# Redesigning a nanobody against ribosomal protein bL21

The target was the bacterial large ribosomal subunit protein bL21.

Target sequence: MYAIIETGGKQYRVQEGDVLILEKLPAAENDTVVFDRVLAVKQGDDFRIGTPVVEGARVTGHVLGHGRSRKIIVFKYRPKVNYRRKRGHRQPFTRVKIDRIEA

Starting nanobody, numbered sequentially along the chain: EVQLVESGGGLVQPGRSLTLSCAASGFTVSNAPMGWYRQAPGKQRELVAAIIAEFGLYADSVKGRFTISRDNAKNSIYLQMNSLRPEDTALYYCAAYRTSGYSAYWGQGTQVTVSS

Here is the predicted structure of the unmutated complex.
């Protein structure tokens, strides 16, 4: 069984037990997260296709923790004279484990 | 007015490949959930593949052999069918979804026959 969800303007294919790396959420470790924009669900030979969402479907998970990525080179191949290299920008993220897909 | 036109069907030997095309007019495929269905004689119509956003969804009987894709420049979707088997013999329909869980528009179908 898997679903296609939309969150933060991005789409993800998910199954129960998956860990998603999302833009940081305002939630504490072990908080429940509900994804209610479910675009499709497949369970065996049963397909449910949303237009745009599958009504009554939801995906539930919980926060495993937060972090920041190592870095993103912010840039410069043409730094000014005396400009020190910019430290990499670290993107905050939240790890969410998918607990249940209800369709 | 919405129109879906399938093409690419034919008679092929087992193990060969076909590409089905579905050209749409009257709406833009880039934002629409769309799919391919098939119906063999005496059987119910079954969903074969659907394309949602950038993801393909597949019936278990075709997973790993069939690939659905979208070409926005040609306002079309395709079904690449590899390793065809006699049980894939059916009339194949393109569909567009306008109601959750149900297609609202159908093409007339293109026949695929897989036989020795």
């Amino acid at each position: 069984m898997y679903a296609i969800i939309e969150t933060g303007g991005k789409q993800y294919r998910v199954q129960e037990g998956d860990v998603l790396i999302l833009e940081k959420l305002p939630a504490a470790e072990n908080d429940t997260v509900v994804f209610d924009r479910v675009l499709a669900v497949k369970q065996g030979d049963d397909f449910r296709i949303g237009t745009p969402v599958v009504e009554g479907a939801r995906v539930t998970g919980h926060v495993l923790g937060h972090g920041r990525s190592r870095k993103i080179i912010v840039f410069k191949y043409r730094p000014k004279v005396n400009y020190r290299r910019k430290r990499g920008h670290r993107q905050p993220f939240t790890r969410v484990k998918i607990d249940r897909i209800e369709a | 007015e919405v129109q879906l036109v399938e093409s690419g069907g034919g008679l092929v030997q087992p193990g060969r490949s076909l590409t089905l095309s579905c050209a749409a007019s009257g709406f833009t495929v880039s934002n629409a959930p769309m799919g391919w269905y098939r119906q063999a004689p005496g059987k119910q119509r079954e969903l074969v593949a659907a394309i949602i956003a950038e993801f393909g969804l597949y019936a278990d009987s075709v997973k790993g052999r069939f690939t659905i894709s979208r070409d926005n420049a040609k306002n079309s979707i395709y079904l690449q069918m590899n390793s065809l088997r006699p049980e894939d013999t059916a009339l194949y329909y393109c569909a567009a979804y306008r109601t959750s869980g149900y297609s609202a528009y159908w093409g007339q179908g293109t026949q695929v026959t897989v036989s020795s």

All structures and binding effects described here were computed, and none was measured.

## Round 1: F55K and S100L

The predicted effect of F55K with S100L on binding was a large loss. In the starting binder, F55 of CDR2 lay against the target's I4, Q11, Y12 and R13, while S100 of CDR3 made a backbone hydrogen bond to target T51. The variant could not be placed reliably on the target.

Lysine exchanges a broad, flat ring for a flexible, charged chain, probably a poor trade beside the target's nonpolar I4 and positive R13. S100L may also have contributed. The starting design remained the incumbent, the best design so far.

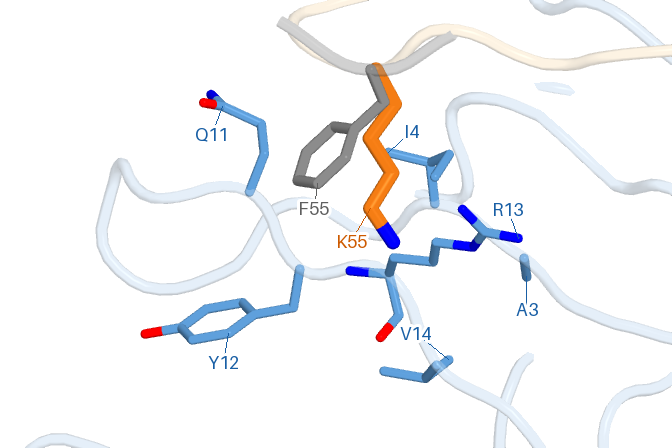
F55K, laid onto the earlier pose, near target I4, Q11, Y12 and R13, with the old side chain gray, the new one orange and target residues blue. Only one of the repeated predictions is pictured each time, with dashes for its possible hydrogen bonds; the description keeps to bonds found in a majority of the models.

## Round 2: Y58K and G101L

With Y58K and G101L, the modelled association with the target deteriorated sharply. Binder Y58 had only grazed the target's Y2, K42 and F47, and binder G101 had no consistent partner, yet no dependable pose emerged for the variant.

Such light contacts did not explain the size of the loss. Repulsion between the new lysine and target K42 was one possibility, and a change in CDR3 shape on losing glycine was another. Neither replacement was kept.

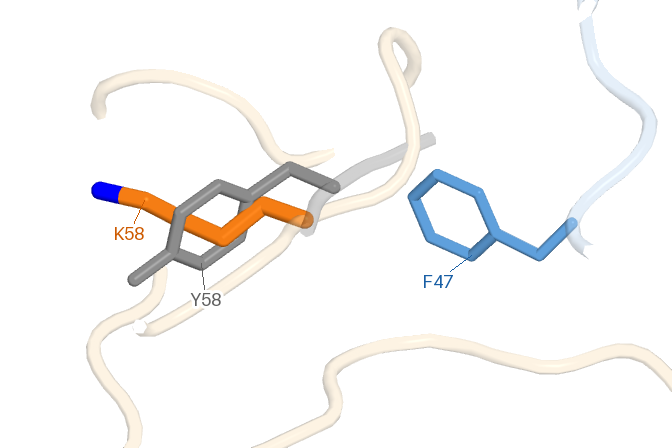
Binder replacement Y58K beside target F47.

## Round 3: L57F, A59D and S100L

With L57F, A59D and S100L, predicted binding weakened greatly. Binder L57 had rested against the target's Y2, I4 and F47, and binder A59 also touched that F47 ring. The new complex was too uncertain for its contacts to be read.

Aspartate is costly to strip of water beside a nonpolar ring, and a rigid phenylalanine may have fitted poorly where leucine sat. S100L again altered the residue bonded to target T51, so the blame could not be divided. The incumbent stood.

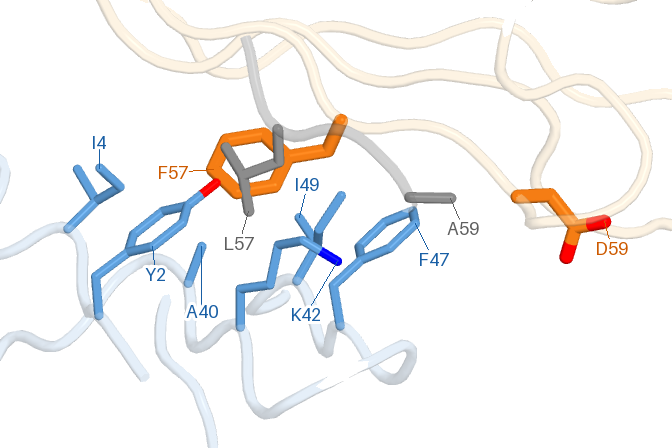
L57F and A59D with target Y2, I4, A40, K42, F47 and I49.

## Round 4: I52V and S100D

With I52V and S100D, the design was predicted to rank above the incumbent as a binder. In CDR2, valine met the same target residues as isoleucine had, the nonpolar L39, A40 and I49. At binder position 100, the backbone hydrogen bond to target T51 gave way to a glancing contact.

No added contact accounted for the gain. The smaller valine may have sat more comfortably on the target's strands, but its effect was not separated from that of the aspartate. Both replacements passed into the new incumbent.

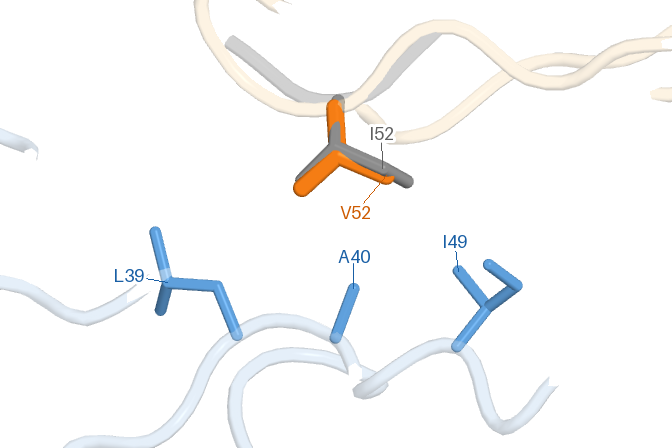
I52V against target L39, A40 and I49.

## Round 5: V52M and G101Q

Computed binding under V52M and G101Q was severely impaired. Binder V52 had covered the target's L39, A40 and I49, and G101 had brushed target T51. The variant found no convincing placement.

Methionine is nonpolar but longer than valine, so crowding was a plausible cause. Glutamine could also have restricted a loop shape that glycine allowed. The incumbent was retained.

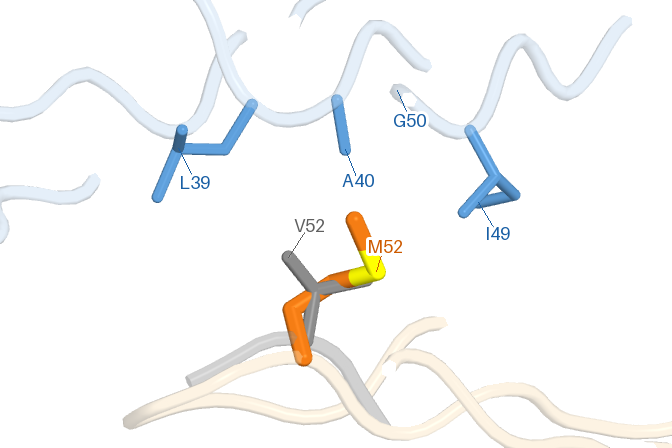
V52M, laid onto the earlier pose, with target L39, A40, I49 and G50.

## Round 6: V52L, Y97Q and G101Q

The computed verdict on V52L, Y97Q and G101Q was a large loss of binding. In the incumbent, V52 and the CDR3 residue Y97 both leaned on target I49, with Y97 also reaching target T51. No trustworthy pose remained after the replacements.

Leucine branches farther from the backbone than valine or isoleucine and may have had an unsuitable shape. Glutamine at 97 also removed a ring from a nonpolar contact, and G101Q remained a suspect. All three were discarded.

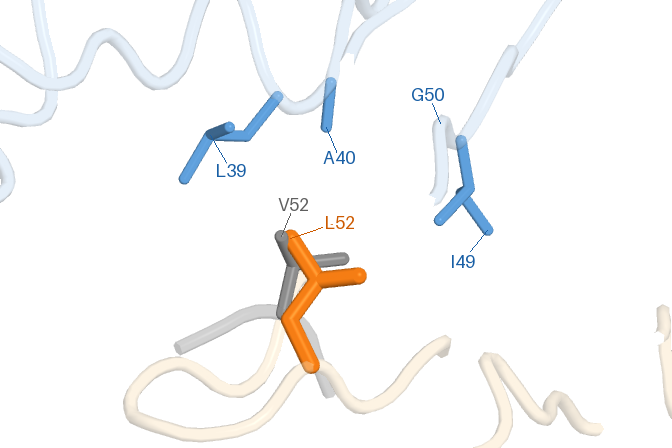
V52L next to target L39, A40, I49 and G50.

## Round 7: V52S and L57R

With V52S and L57R, association appeared far poorer in the prediction, and the binder adopted a different pose. Its S52 now hydrogen-bonded to target E102. Its R57, replacing a leucine that had touched target Y2 and F47, formed a salt bridge with target D99 and hydrogen bonds to the target's T32, H62 and N30 backbone.

Making both positions polar probably spoiled their match to the original nonpolar surface. The round showed that attractive-looking bonds can accompany a much worse prediction. The incumbent was unchanged.

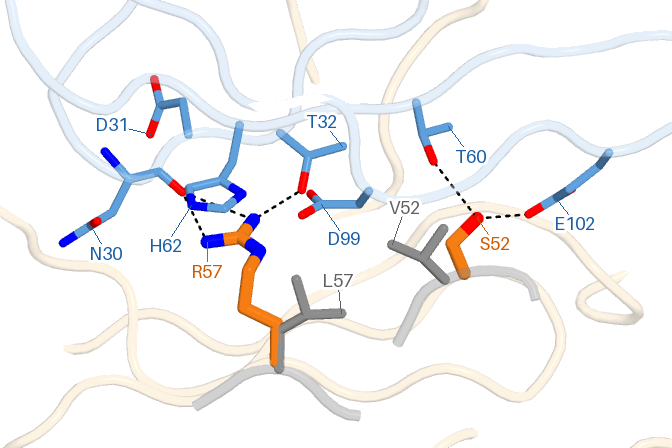
L57R and V52S, with the old binder laid onto the new pose, near target N30, T32, H62, D99 and E102.

## Round 8: L57E and T99Y

With L57E and T99Y, modelled binding fell steeply. Binder L57 had lain against the rings of target Y2 and F47, whereas T99 had only skimmed target T51 and P52. The variant's position could not be established.

A carboxylate seemed ill suited to that aromatic surface, which agreed with the result for the oppositely charged arginine. The bulky tyrosine at 99 could have added to the damage. Neither replacement went forward.

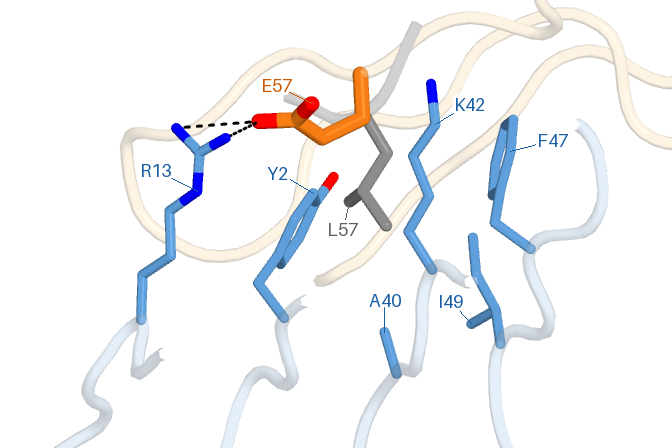
L57E among target Y2, R13, A40, K42, F47 and I49.

## Round 9: F55Y and G56F

With F55Y and G56F, the binder ranked far below the incumbent in predicted binding. Binder Y55 kept the contacts with target I4, Y12 and R13 and added a hydrogen bond to the R13 backbone, but lost Q11. F56 found no steady partner, where glycine had lightly touched target Y2 and R13.

Elsewhere, binder L47 gained contact with target I49, while binder P33 lost it and V52 parted from target A40. This suggested that the bulkier CDR2 had disturbed the seating of the binder. The incumbent stayed.

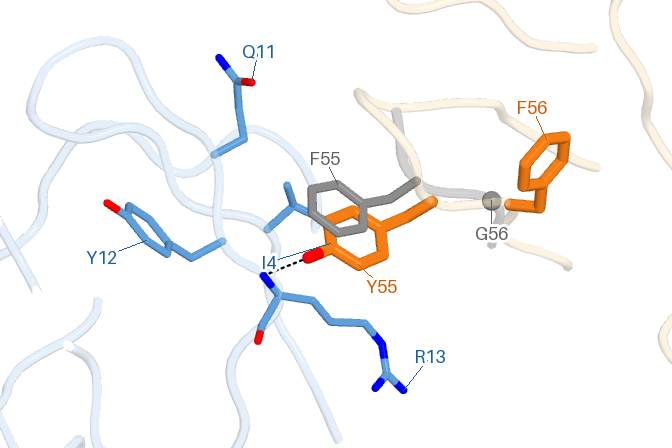
F55Y and G56F with target I4, Q11, Y12 and R13.

## Round 10: L57M and Y97F

Predicted binding under L57M and Y97F was improved. Binder M57 preserved leucine's contacts with target Y2 and F47 and extended to A40 and K42. F97 stayed on target I49 but no longer pressed against T51, which gained a backbone hydrogen bond with binder R98.

Unbranched and flexible, methionine plausibly followed this broad patch better than leucine did. The tyrosine hydroxyl at 97 appeared dispensable, although neither replacement could be credited alone. Both entered the incumbent.

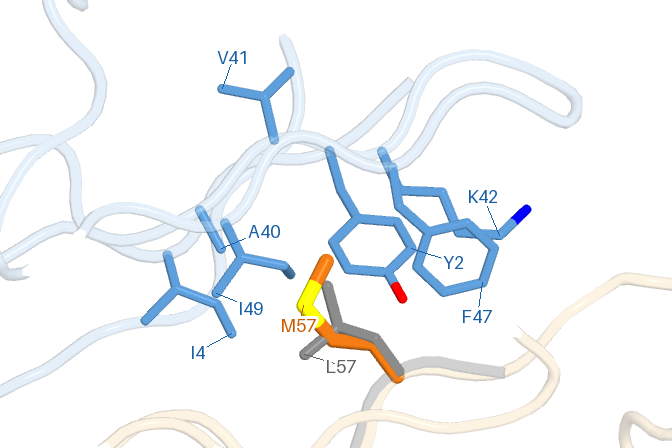
L57M with target Y2, I4, A40, K42, F47 and I49.

## Round 11: P33L and A59Y

The prediction for P33L with A59Y was a heavy loss of binding. P33 in the binder's CDR1 had contacted target I49, and A59 had contacted target F47. The calculation gave no reliable arrangement for the variant.

Both replacements put larger side chains where compact ones already reached the target, so crowding was a reasonable inference. Removing proline may also have loosened CDR1. The pair was dropped.

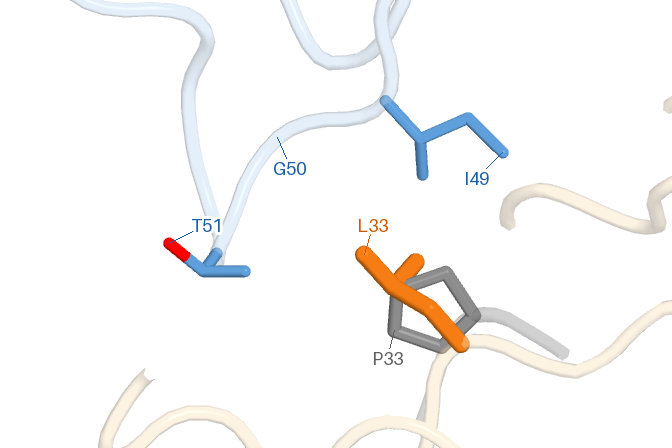
P33L beside target I49, G50 and T51.

## Round 12: T99G, Y102R and A104N

With T99G, Y102R and A104N, the computed association improved. Binder position 99 still only grazed target T51, and positions 102 and 104 had no lasting target contact before or after. The backbone hydrogen bond to T51 moved from binder R98 to D100.

Glycine may have let CDR3 settle differently, but the contacts offered no clear explanation for the gain. All three replacements were carried forward in the incumbent.

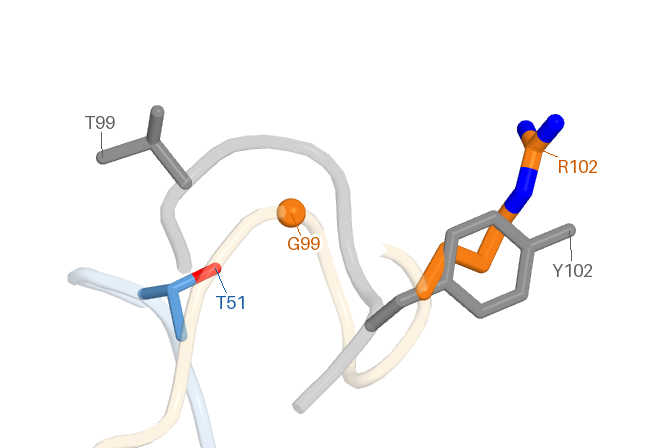
T99G and Y102R shown with target T51.

## Round 13: N31D, G99S and D100Y

With N31D, G99S and D100Y, binding was predicted to weaken. Binder position 31 remained without a steady contact, and position 99 still brushed target T51. Tyrosine at 100 removed a negative charge near target E55, but also lost the backbone hydrogen bond to T51.

Any relief from repulsion was apparently outweighed. A side chain can influence a backbone bond by altering loop shape, as the large ring may have done here. The incumbent was kept.

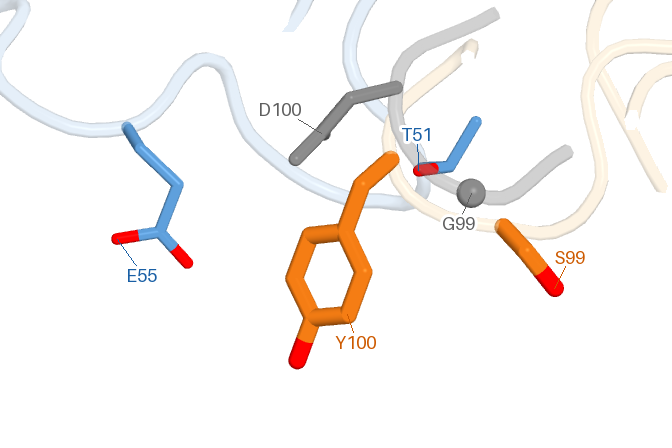
D100Y and G99S near target T51 and E55.

## Round 14: G56I and A59Y

With G56I and A59Y, the design was expected to bind far less well than the incumbent. Binder G56 had made a backbone hydrogen bond to target R13, whereas isoleucine merely skimmed target Y2. Tyrosine at 59 lay against target D45 instead of F47. Backbone bonds from binder Y58 to target K42 and from binder D100 to target T51 also disappeared, although binder L47 gained contact with target I49.

The added bulk probably prevented the close approach that backbone bonds require. Both replacements were rejected.

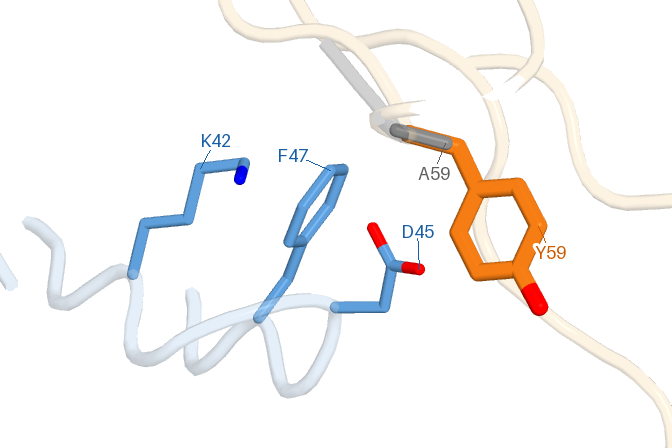
A59Y with target K42, D45 and F47.

## Round 15: G99S and D100S

Modelled binding under G99S and D100S was roughly preserved. Both serines touched target T51 only lightly. Binder position 100 lost its backbone bond to T51 and its charge near target E55, while binder R98 took up a backbone bond to T51.

Aspartate therefore seemed inessential. Because round 13 had also included G99S, the comparison pointed toward D100Y, or possibly N31D, as the cause of that earlier loss. With no clear gain, the incumbent remained.

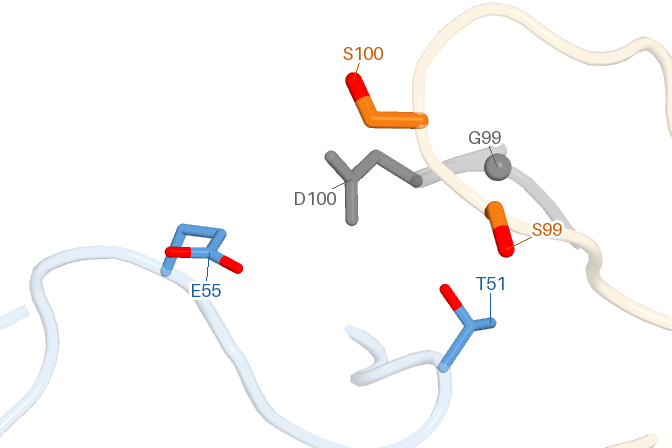
D100S and G99S beside target T51 and E55.

## Round 16: A59V and D100F

The computed outcome for A59V with D100F was a loss of binding strength. Binder V59 kept contact with target F47 and added D45, while F100 had no steady partner. The backbone bond to target T51 passed to binder G99. Binder A50 gained contact with target F47, but M57 lost its hold on target I49.

A bond to T51 was thus not enough to preserve the prediction. Extra bulk at either position may have shifted the surrounding packing. Neither replacement was adopted.

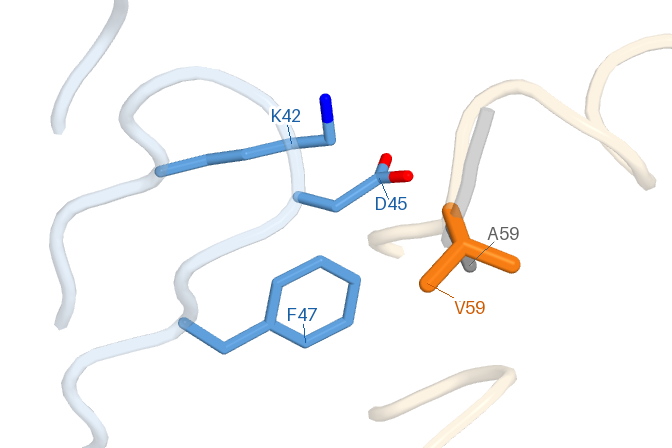
A59V near target K42, D45 and F47.

## The final design

The best design was the incumbent from round 12, which carried I52V, L57M, Y97F, T99G, S100D, Y102R and A104N. Its predicted binding was far better than that of the starting nanobody, and its interface was modelled with confidence.

Final sequence: EVQLVESGGGLVQPGRSLTLSCAASGFTVSNAPMGWYRQAPGKQRELVAAIVAEFGMYADSVKGRFTISRDNAKNSIYLQMNSLRPEDTALYYCAAFRGDGRSNYWGQGTQVTVSS

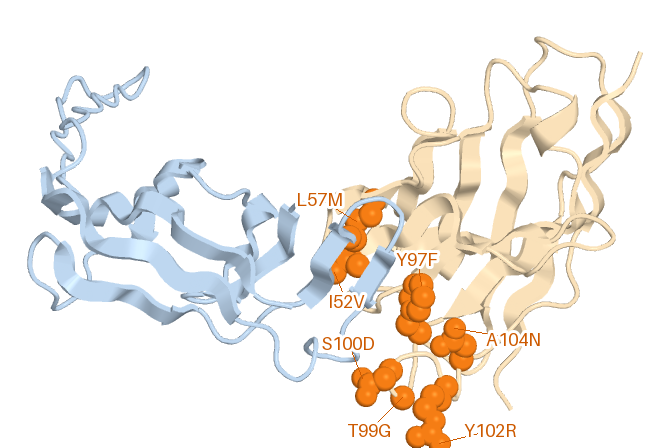
The whole final complex, with the target pale blue, the binder pale orange and the side chains that differ from the start as orange spheres.

## What this target wants from a binder

The predictions favored a closely fitted, largely nonpolar CDR2 against the target's strands. This meant a compact, beta-branched residue at binder position 52 for target L39, A40 and I49, and phenylalanine at 55 for target I4, Q11, Y12 and R13. Flexible methionine at 57 spanned the surface around target Y2, A40, K42 and F47. Small residues were favored alongside it: glycine at 56, with a backbone bond to target R13, and alanine at 59, against target F47.

Around this core, the best design held target I49 with binder P33 and F97. Framework L47 met target F47, and framework D60 formed a salt bridge with target K42, although neither position was varied. CDR3 supplied a backbone bond to target T51, with aspartate or serine acceptable at binder position 100.

The predictions disfavored designs with a charge at binder positions 55, 57, 58 or 59, added bulk at 33, 56, 59 or 101, or a large hydrophobic side chain at 100. They also disfavored methionine, leucine or serine at 52 and glutamine at 97. Since every round combined replacements, each of these positional preferences remained an inference.